The target is a thioesterase from Pseudomonadota.

Target sequence: MIEPTSAEFLQQVRVYYEDTDAAGIVFYANYLKFFERARTEWLRALGFNQSELVGRTGRVFVVHSLDMRYRKPARLDDLLTIRSQITRVGRASIHFAQRAERDGELLAEGGIQVCCVDTTNLRPAELPGDVHDKLKSIQG

Starting antibody Fv, with each chain numbered sequentially: VH: QVQLVQSGAEVKKPGASVKVSCKASGYTFTDYFINWVRQAPGQGLEWMGDIFLFDGDTQYDKKFQGRVTMTRDTSISTAYMELSRLRSDDTAVYYCARNSPGDTPGNGLAVWGQGTTVTVSS VL: DIQMTQSPSFLSASVGDRVTITCRASQGIGSFLAWYQQKPEKAPKRLIYAADNLDSGVPSRFSGSGSGTEFTLTISSLQPEDFATYYCQQLFLTPHTFGQGTKLEIK

Co-folded model of the target and the binder:
């Protein structure tokens, strides 16, 4: 029996002063920035530099839609683990499940739909074959 | 309000094909999945597959792979499910369903069509 | 594929009772789980999304909890309109499998 392979990417993020509001807790929109950094670093770890990819293919990744659920606050100096999983790789899209955790405790989570588009007209474009194949191999 | 309106009931013989339509109204966005779910008489819900309206990408349950085709026409906000080589155990109510506007598919199926009864009998 | 196992498959209860329906996933699914109510000859209606978020218009007597592999739907005080069949569905990986259902009947 072969079990499905689930690939996760973990990235740590320290909450800095700039990430918090007047109450000393992370402003909810900043989780989107933490999630974006994690997606970018995951692609880099897989061998894909996005500026190079744009240059050779003329294609860019954009967030098409997302949702977020905020469970518990994060505060200045917290060390967050951003956990990312790829739940679907489509013809022109990559779908992520991402979570922010502190010591195993879930603070925030979301589903993020990333689409591949042509840089000149912003119409859907197929994922580059090497990107598609690599991401498909680790779809969890 | 978002609505999914499905085509009418079908009676088919074994070996035939059926094509069910699902027209979305209220919004014409390409950021949705349309899911197809069936329910045989007296049985539970069975996920058949989905299609992402943005890129037309489909995923099917292995049970239906090779017999089901899901398509869409984004210009009229309509999804289609075609099931071929029908058997008597394909008799069921077939539903289309999708997430809420602004949500991702991970939040489940907020909007359901009324269902299409397909009866397969000799 | 991710298997979803509901328990119990059948439950008999009285108006006013507190009932609990559970759903177990064969692997971790985070909070990517929805609960549905289905009455005879009707399409399912979503009650809960993301494991514990009440859908708009759903009475507060319904609640969801859990994450990972174990999930619970609770009805704190049954009403006559709550007698129906309940399904969970995982939405983490395709196929987006349903539990087998729990039929809730009046005692």
């Amino acid at each position: 029996m072969i079990e499905p392979t689930s690939a996760e990417f973990l990235q740590q993020v320290r909450v800095y002063y700039e990430d918090t509001d007047a109450a000393g807790i992370v402003f909810y929109a900043n989780y989107l920035k933490f999630f974006e950094r994690a997606r970018t670093e995951w692609l880099r770890a897989l061998g894909f530099n996005q500026s190079e990819l744009v240059g050779r293919t003329g294609r860019v990744f954009v967030v098409h839609s997302l949702d977020m659920r905020y469970r518990k606050p994060a505060r200045l100096d917290d060390l967050l683990t951003i956990r990312s999983q790829i739940t679907r790789v489509g013809r022109a899209s990559i779908h992520f499940a991402q979570r922010a955790e502190r010591d195993g405790e879930l603070l925030a989570e979301g589903g993020i739909q990333v689409c591949c588009v042509d840089t000149t007209n912003l119409r859907p474009a197929e994922l580059p074959g090497d990107v598609h194949d690599k991401l498909k191999s680790i779809q969890g | 309000q978002v609505q999914l309106v499905q085509s009418g009931a079908e009676v088919k013989k074994p070996g035939a094909s059926v094509k069910v339509s699902c027209k979305a109204s209220g919004y014409t966005f390409t950021d949705y999945f349309i899911n197809w779910v069936r329910q045989a008489p007296g049985q539970g819900l069975e996920w058949m597959g989905d299609i992402f309206l943005f890129d037309g990408d489909t995923q099917y349950d292995k049970k239906f792979q090779g017999r089901v085709t899901m398509t869409r026409d984004t210009s009229i906000s309509t999804a289609y499910m075609e099931l071929s080589r029908l058997r008597s155990d394909d008799t069921a109510v077939y539903y289309c369903a999708r997430n809420s506007p602004g949500d991702t598919p991970g939040n489940g199926l907020a909007v359901w069509g009324q269902g299409t009864t397909v009866t397969v009998s000799s | 594929d991710i298997q979803m196992t509901q328990s119990p498959s059948f439950l008999s209860a009285s108006v006013g009772d507190r009932v609990t329906i559970t759903c177990r996933a064969s692997q971790g699914i985070g909070s990517f789980l929805a609960w549905y109510q289905q009455k005879p000859e009707k399409a399912p209606k979503r009650l809960i999304y993301a494991a514990d978020n009440l859908d708009s218009g759903v009475p507060s007597r319904f609640s969801g909890s859990g994450s990972g592999t174990e999930f619970t739907l609770t009805i704190s005080s049954l009403q006559p309109e709550d007698f129906a069949t309940y399904y969970c569905q995982q939405l983490f990986l395709t196929p987006h499998t349903f539990g087998q259902g729990t039929k809730l009947e009046i005692k």

All structures and binding effects described here are computed predictions that remain to be tested by experiment.

## Variant 1: heavy Asn107Asp

In the starting design, heavy Asn107 in CDR-H3 hydrogen-bonds to target Asp67 and Arg69. Replacing it with aspartate is predicted to weaken binding, so the starting design remains the running best. The variant cannot be placed reliably on the target, but repulsion between the new carboxylate and target Asp67 is a plausible cause.

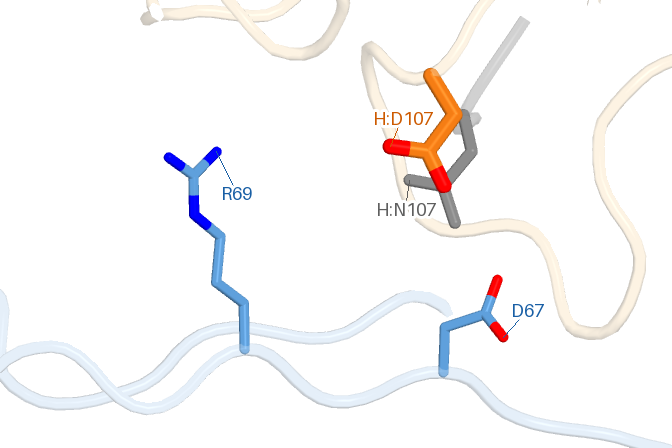
Heavy Asn107Asp, with the old side chain in gray, the new one in orange, and target Asp67 and Arg69 in blue. These views use one predicted model apiece and draw its polar contacts as dashes; the text follows the consensus of the predictions, so the two can differ.

## Variant 2: heavy Asp103Glu

Heavy Asp103, also in CDR-H3, lies close to the like charge of target Asp67. Mutation to glutamate is expected to enhance affinity, and this variant becomes the running best. Glu103 makes no persistent target contact. Its extra methylene probably lets the carboxylate move away, relieving repulsion without changing the charge.

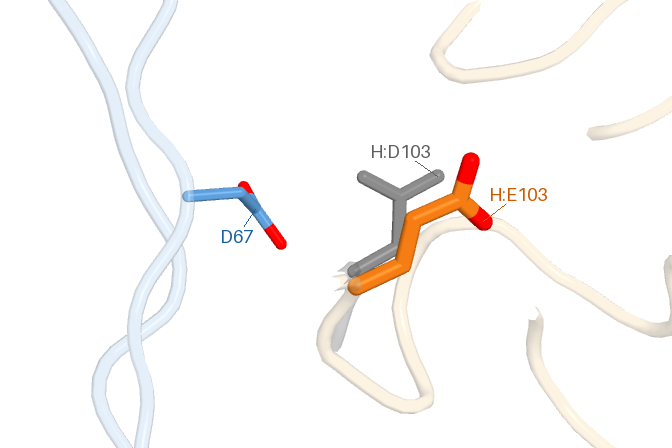
Heavy Asp103Glu with target Asp67.

## Variant 3: heavy Pro105Phe

Heavy Pro105 in CDR-H3 only grazes target His95 and Gln113. With phenylalanine in its place, the modelled interface deteriorates, and proline is kept. The ring does pack against target Asp67, Arg69, Gly110 and Gly111, but accommodating its bulk, or losing proline's restraint on the loop, may cost more than these contacts return.

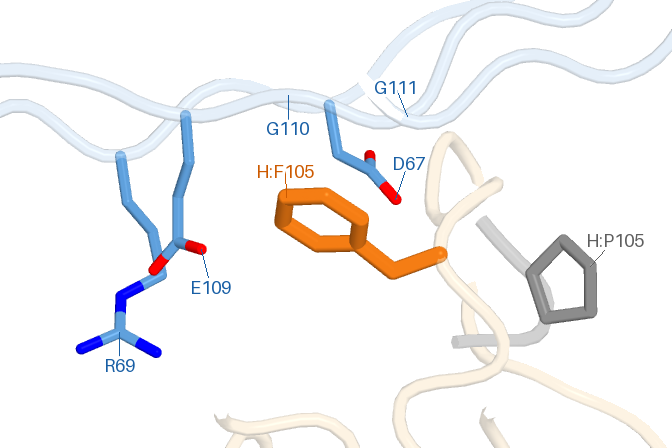
Heavy Pro105Phe, with the old binder superimposed on the new pose, beside target Asp67, Arg69, Gly110 and Gly111.

## Variant 4: heavy Asp57Ala

Heavy Asp57 in CDR-H2 forms a salt bridge with target Arg88, rests against Gly90 and hydrogen-bonds to the Arg91 backbone. Truncation to alanine is predicted to be strongly deleterious and is discarded. No dependable bound structure emerges, though the result suggests that this arginine-bearing stretch of the target favors an acidic partner.

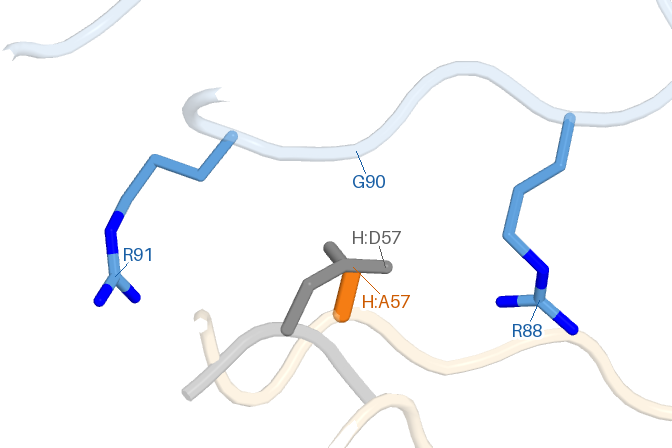
Heavy Asp57Ala with target Arg88, Gly90 and Arg91.

## Variant 5: heavy Phe33Tyr

Heavy Phe33 in CDR-H1 packs against target Arg88 and His95. Tyrosine is predicted to strengthen binding and joins heavy Glu103 in the running best. It preserves both contacts and adds a hydrogen bond to target His95, which heavy Pro105 now also contacts. These gains apparently outweigh the loss of the salt bridge between heavy Asp57 and target Arg88.

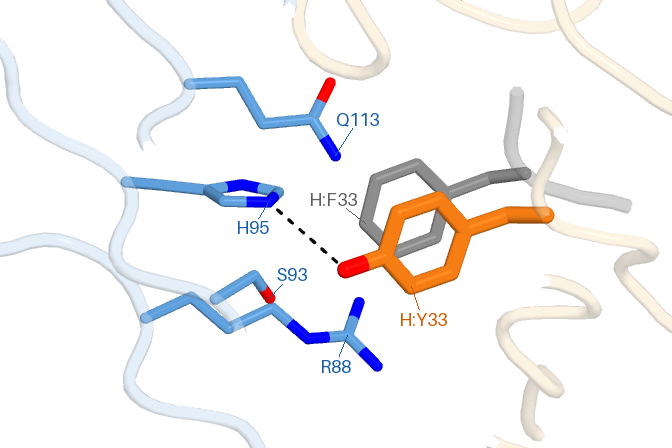
Heavy Phe33Tyr among target Arg88, Ser93, His95 and Gln113.

## Variant 6: heavy Asp55His

Heavy Asp55 in CDR-H2 lies against target Arg91 and Ala92, making backbone-mediated hydrogen bonds with both. Histidine here is expected to reduce affinity and is not adopted. It still contacts Ala92, but the hydrogen bonds disappear, as does the packing of heavy Phe54 on target Cys115 and heavy Pro105 on target Gln113. A new salt bridge from heavy Asp57 to target Arg91 seems insufficient to offset the poorer fit.

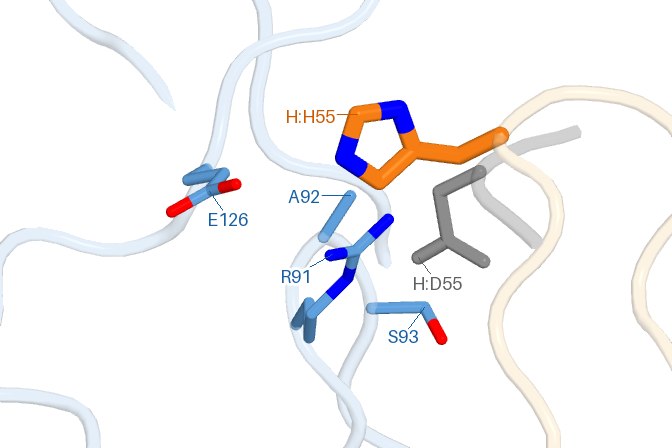
Heavy Asp55His near target Arg91, Ala92, Ser93 and Glu126.

## Variant 7: light Asp52Ser

Light Asp52 in CDR-L2 forms a salt bridge with target Arg71. The change to serine is predicted to be neutral, leaving the running best unchanged. Ser52 hydrogen-bonds to target Arg69 instead, so one polar interaction may roughly compensate for the other.

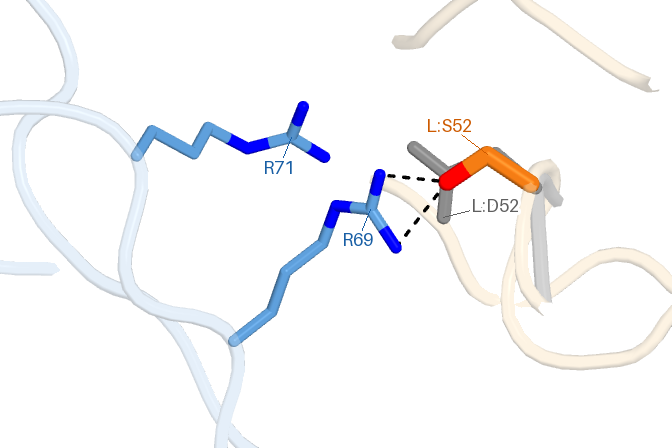
Light Asp52Ser with target Arg69 and Arg71.

## Variant 8: heavy Tyr33Thr

Heavy Tyr33 contacts target Arg88 and His95 and hydrogen-bonds to the latter. Threonine is predicted to weaken binding greatly, so tyrosine stays. Thr33 merely brushes target Arg88 and Gln113, although heavy Asp57 regains its bonds to Arg88 and heavy Phe52 reaches Gln113. Since phenylalanine also packs here, the likely lesson is that a hydroxyl cannot replace the reach and surface of an aromatic ring.

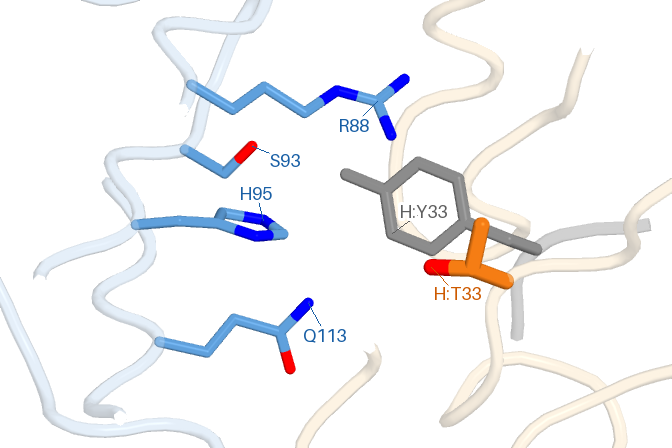
Heavy Tyr33Thr among target Arg88, Ser93, His95 and Gln113.

## Variant 9: heavy Asp57Ser

In the running best, heavy Asp57 sits against target Gly90 and Arg91. Serine is expected to hurt binding severely and is rejected. As with alanine, the bound arrangement is uncertain. Because neither small, uncharged residue substitutes, the negative charge probably matters even without a steady salt bridge.

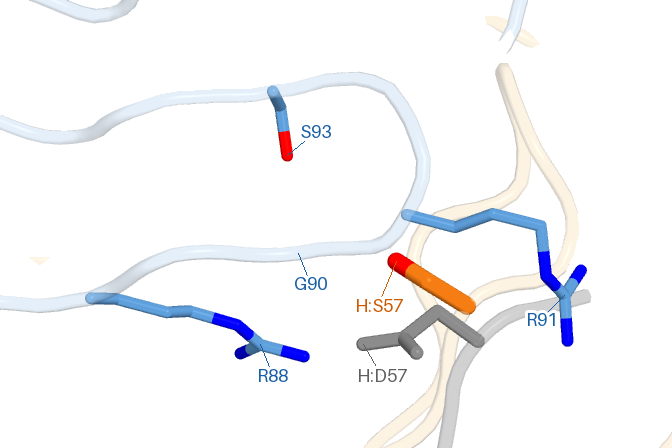
Heavy Asp57Ser with target Arg88, Gly90, Arg91 and Ser93.

## Variant 10: light Gly30Leu

Light Gly30 in CDR-L1 has no lasting contact with the target. When it becomes leucine, the modelled interface improves, and the mutation is carried forward. Leu30 packs against target Arg99, probably using the aliphatic portion of the arginine as a nonpolar surface that glycine cannot reach.

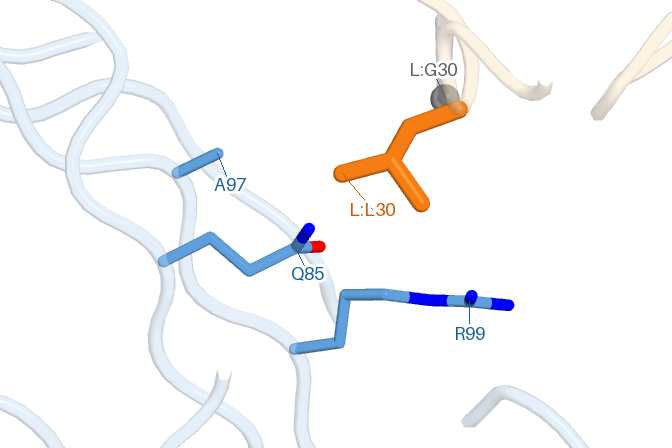
Light Gly30Leu near target Gln85, Ala97 and Arg99.

## Variant 11: light Asn53Ser

Light Asn53 in CDR-L2 makes only glancing contact with target Arg69. Serine leaves predicted affinity about the same and is not retained. Its contact with Arg69 is equally marginal, suggesting that the amide contributes little.

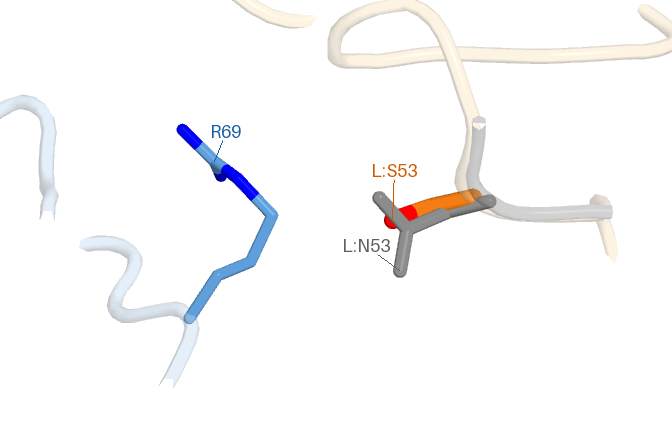
Light Asn53Ser beside target Arg69.

## Variant 12: heavy Gly56Ala

Heavy Gly56 in CDR-H2 just reaches target Arg91. Alanine is expected neither to help nor to hurt, so glycine remains. Ala56 also skims Arg91, while light Phe32 picks up a contact with target Gly111. The loop appears to have room for a methyl group but little use for it.

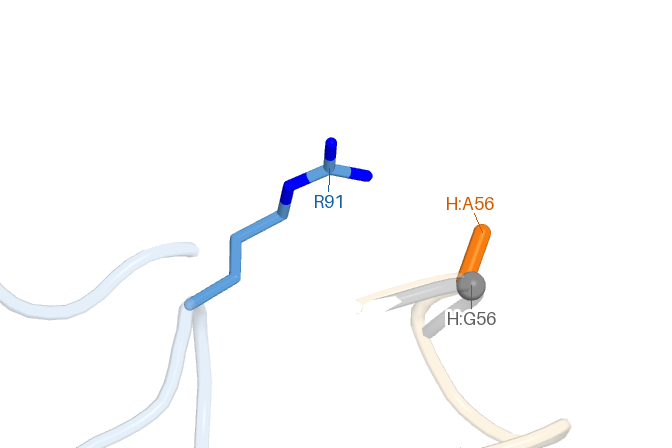
Heavy Gly56Ala beside target Arg91.

## Variant 13: light Leu30Tyr

Light Leu30 rests on target Arg99. Exchanging it for tyrosine is predicted to be deleterious, and leucine stays. Tyr30 keeps that contact and hydrogen-bonds to target Gln85. Heavy Asp55 and light Phe32 gain packing on target Arg91 and Gly111, respectively, while light Thr94 loses it on target Arg88. The larger ring may shift the binder unfavorably, but the contacts do not clearly explain the result.

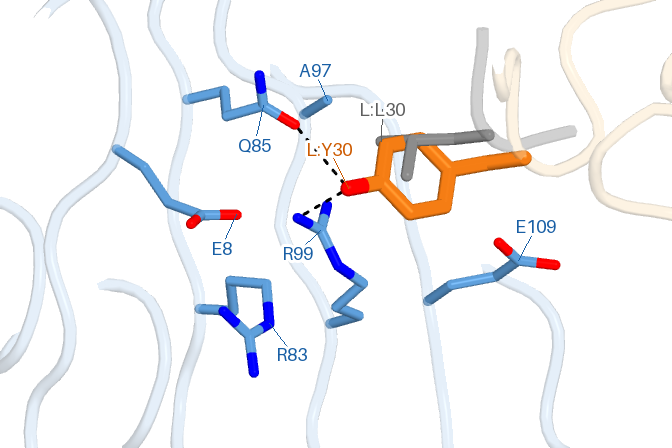
Light Leu30Tyr with target residues including Gln85, Ala97 and Arg99.

## Variant 14: light Asn53Trp

Light Asn53, at the fringe of target Arg69, is now changed to tryptophan. The modelled interface is about as good as before, and the running best stands. The indole packs against Arg69, but this added contact, perhaps too exposed to solvent, brings no evident benefit.

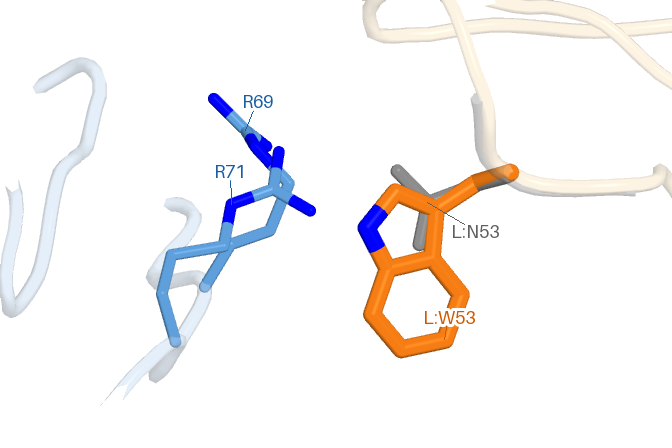
Light Asn53Trp with target Arg69 and Arg71.

## Variant 15: heavy Asn107Thr

In the running best, heavy Asn107 only lightly contacts target Asp67 and Arg69. Threonine is predicted to be neutral and is not carried forward. It retains a faint contact with Asp67. This tolerance suggests that the earlier aspartate penalty arises from added charge more than from loss of the amide.

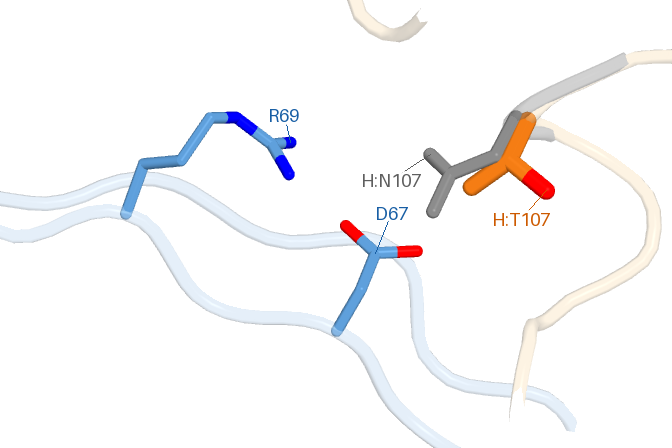
Heavy Asn107Thr with target Asp67 and Arg69.

## Variant 16: light Asn53Tyr

Tyrosine replaces light Asn53, which scarcely meets target Arg69. Affinity is expected to be essentially unchanged, so asparagine is kept. Like tryptophan, tyrosine lies against Arg69. With small and aromatic side chains faring alike, this position probably carries little of the interface.

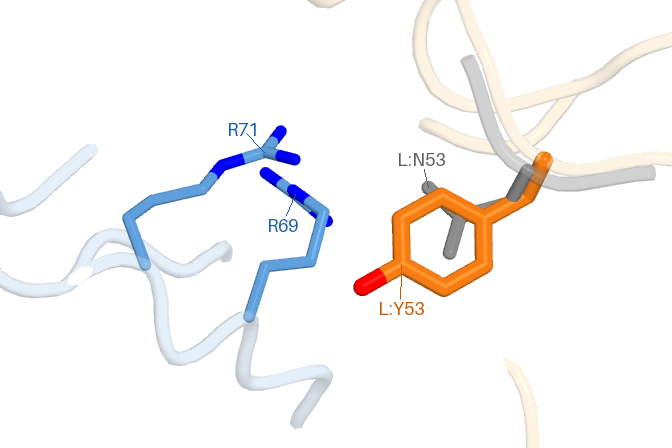
Light Asn53Tyr with target Arg69 and Arg71.

## The final design

The overall best combines heavy Phe33Tyr/Asp103Glu with light Gly30Leu. It is predicted to bind far better than the starting design, and its interface is modelled with confidence.

Final sequence: VH: QVQLVQSGAEVKKPGASVKVSCKASGYTFTDYYINWVRQAPGQGLEWMGDIFLFDGDTQYDKKFQGRVTMTRDTSISTAYMELSRLRSDDTAVYYCARNSPGETPGNGLAVWGQGTTVTVSS VL: DIQMTQSPSFLSASVGDRVTITCRASQGILSFLAWYQQKPEKAPKRLIYAADNLDSGVPSRFSGSGSGTEFTLTISSLQPEDFATYYCQQLFLTPHTFGQGTKLEIK

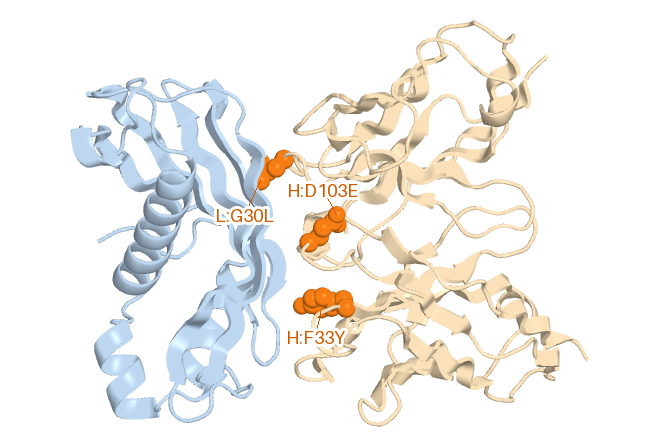
The final complex, with the target in pale blue, the binder in pale orange and the mutated side chains as orange spheres.

The predictions favor an aromatic residue at heavy 33, preferably tyrosine, to pack against target Arg88 and His95 and hydrogen-bond to the histidine. They also favor aspartates at heavy 55 and 57 along the target's Gly90 to Ala92 loop, glutamate over aspartate at heavy 103, and leucine at light 30 against target Arg99.

Other modelled contacts are untested by mutation. Heavy Asp50 pairs with target Arg88, heavy Phe52 and Phe54 cover target Cys115, and heavy Thr104 hydrogen-bonds to target Asp67. Light Phe32 packs against target Ala97, and light Phe92 and Leu93 against target Thr87.

Light 52 and 53 and heavy 56 tolerate the substitutions tried, without predicted gain. The predictions argue against removing the heavy 33 ring or the heavy 57 carboxylate, adding negative charge near target Asp67, and introducing bulky rings at heavy 55, heavy 105 or light 30, even when they create new contacts.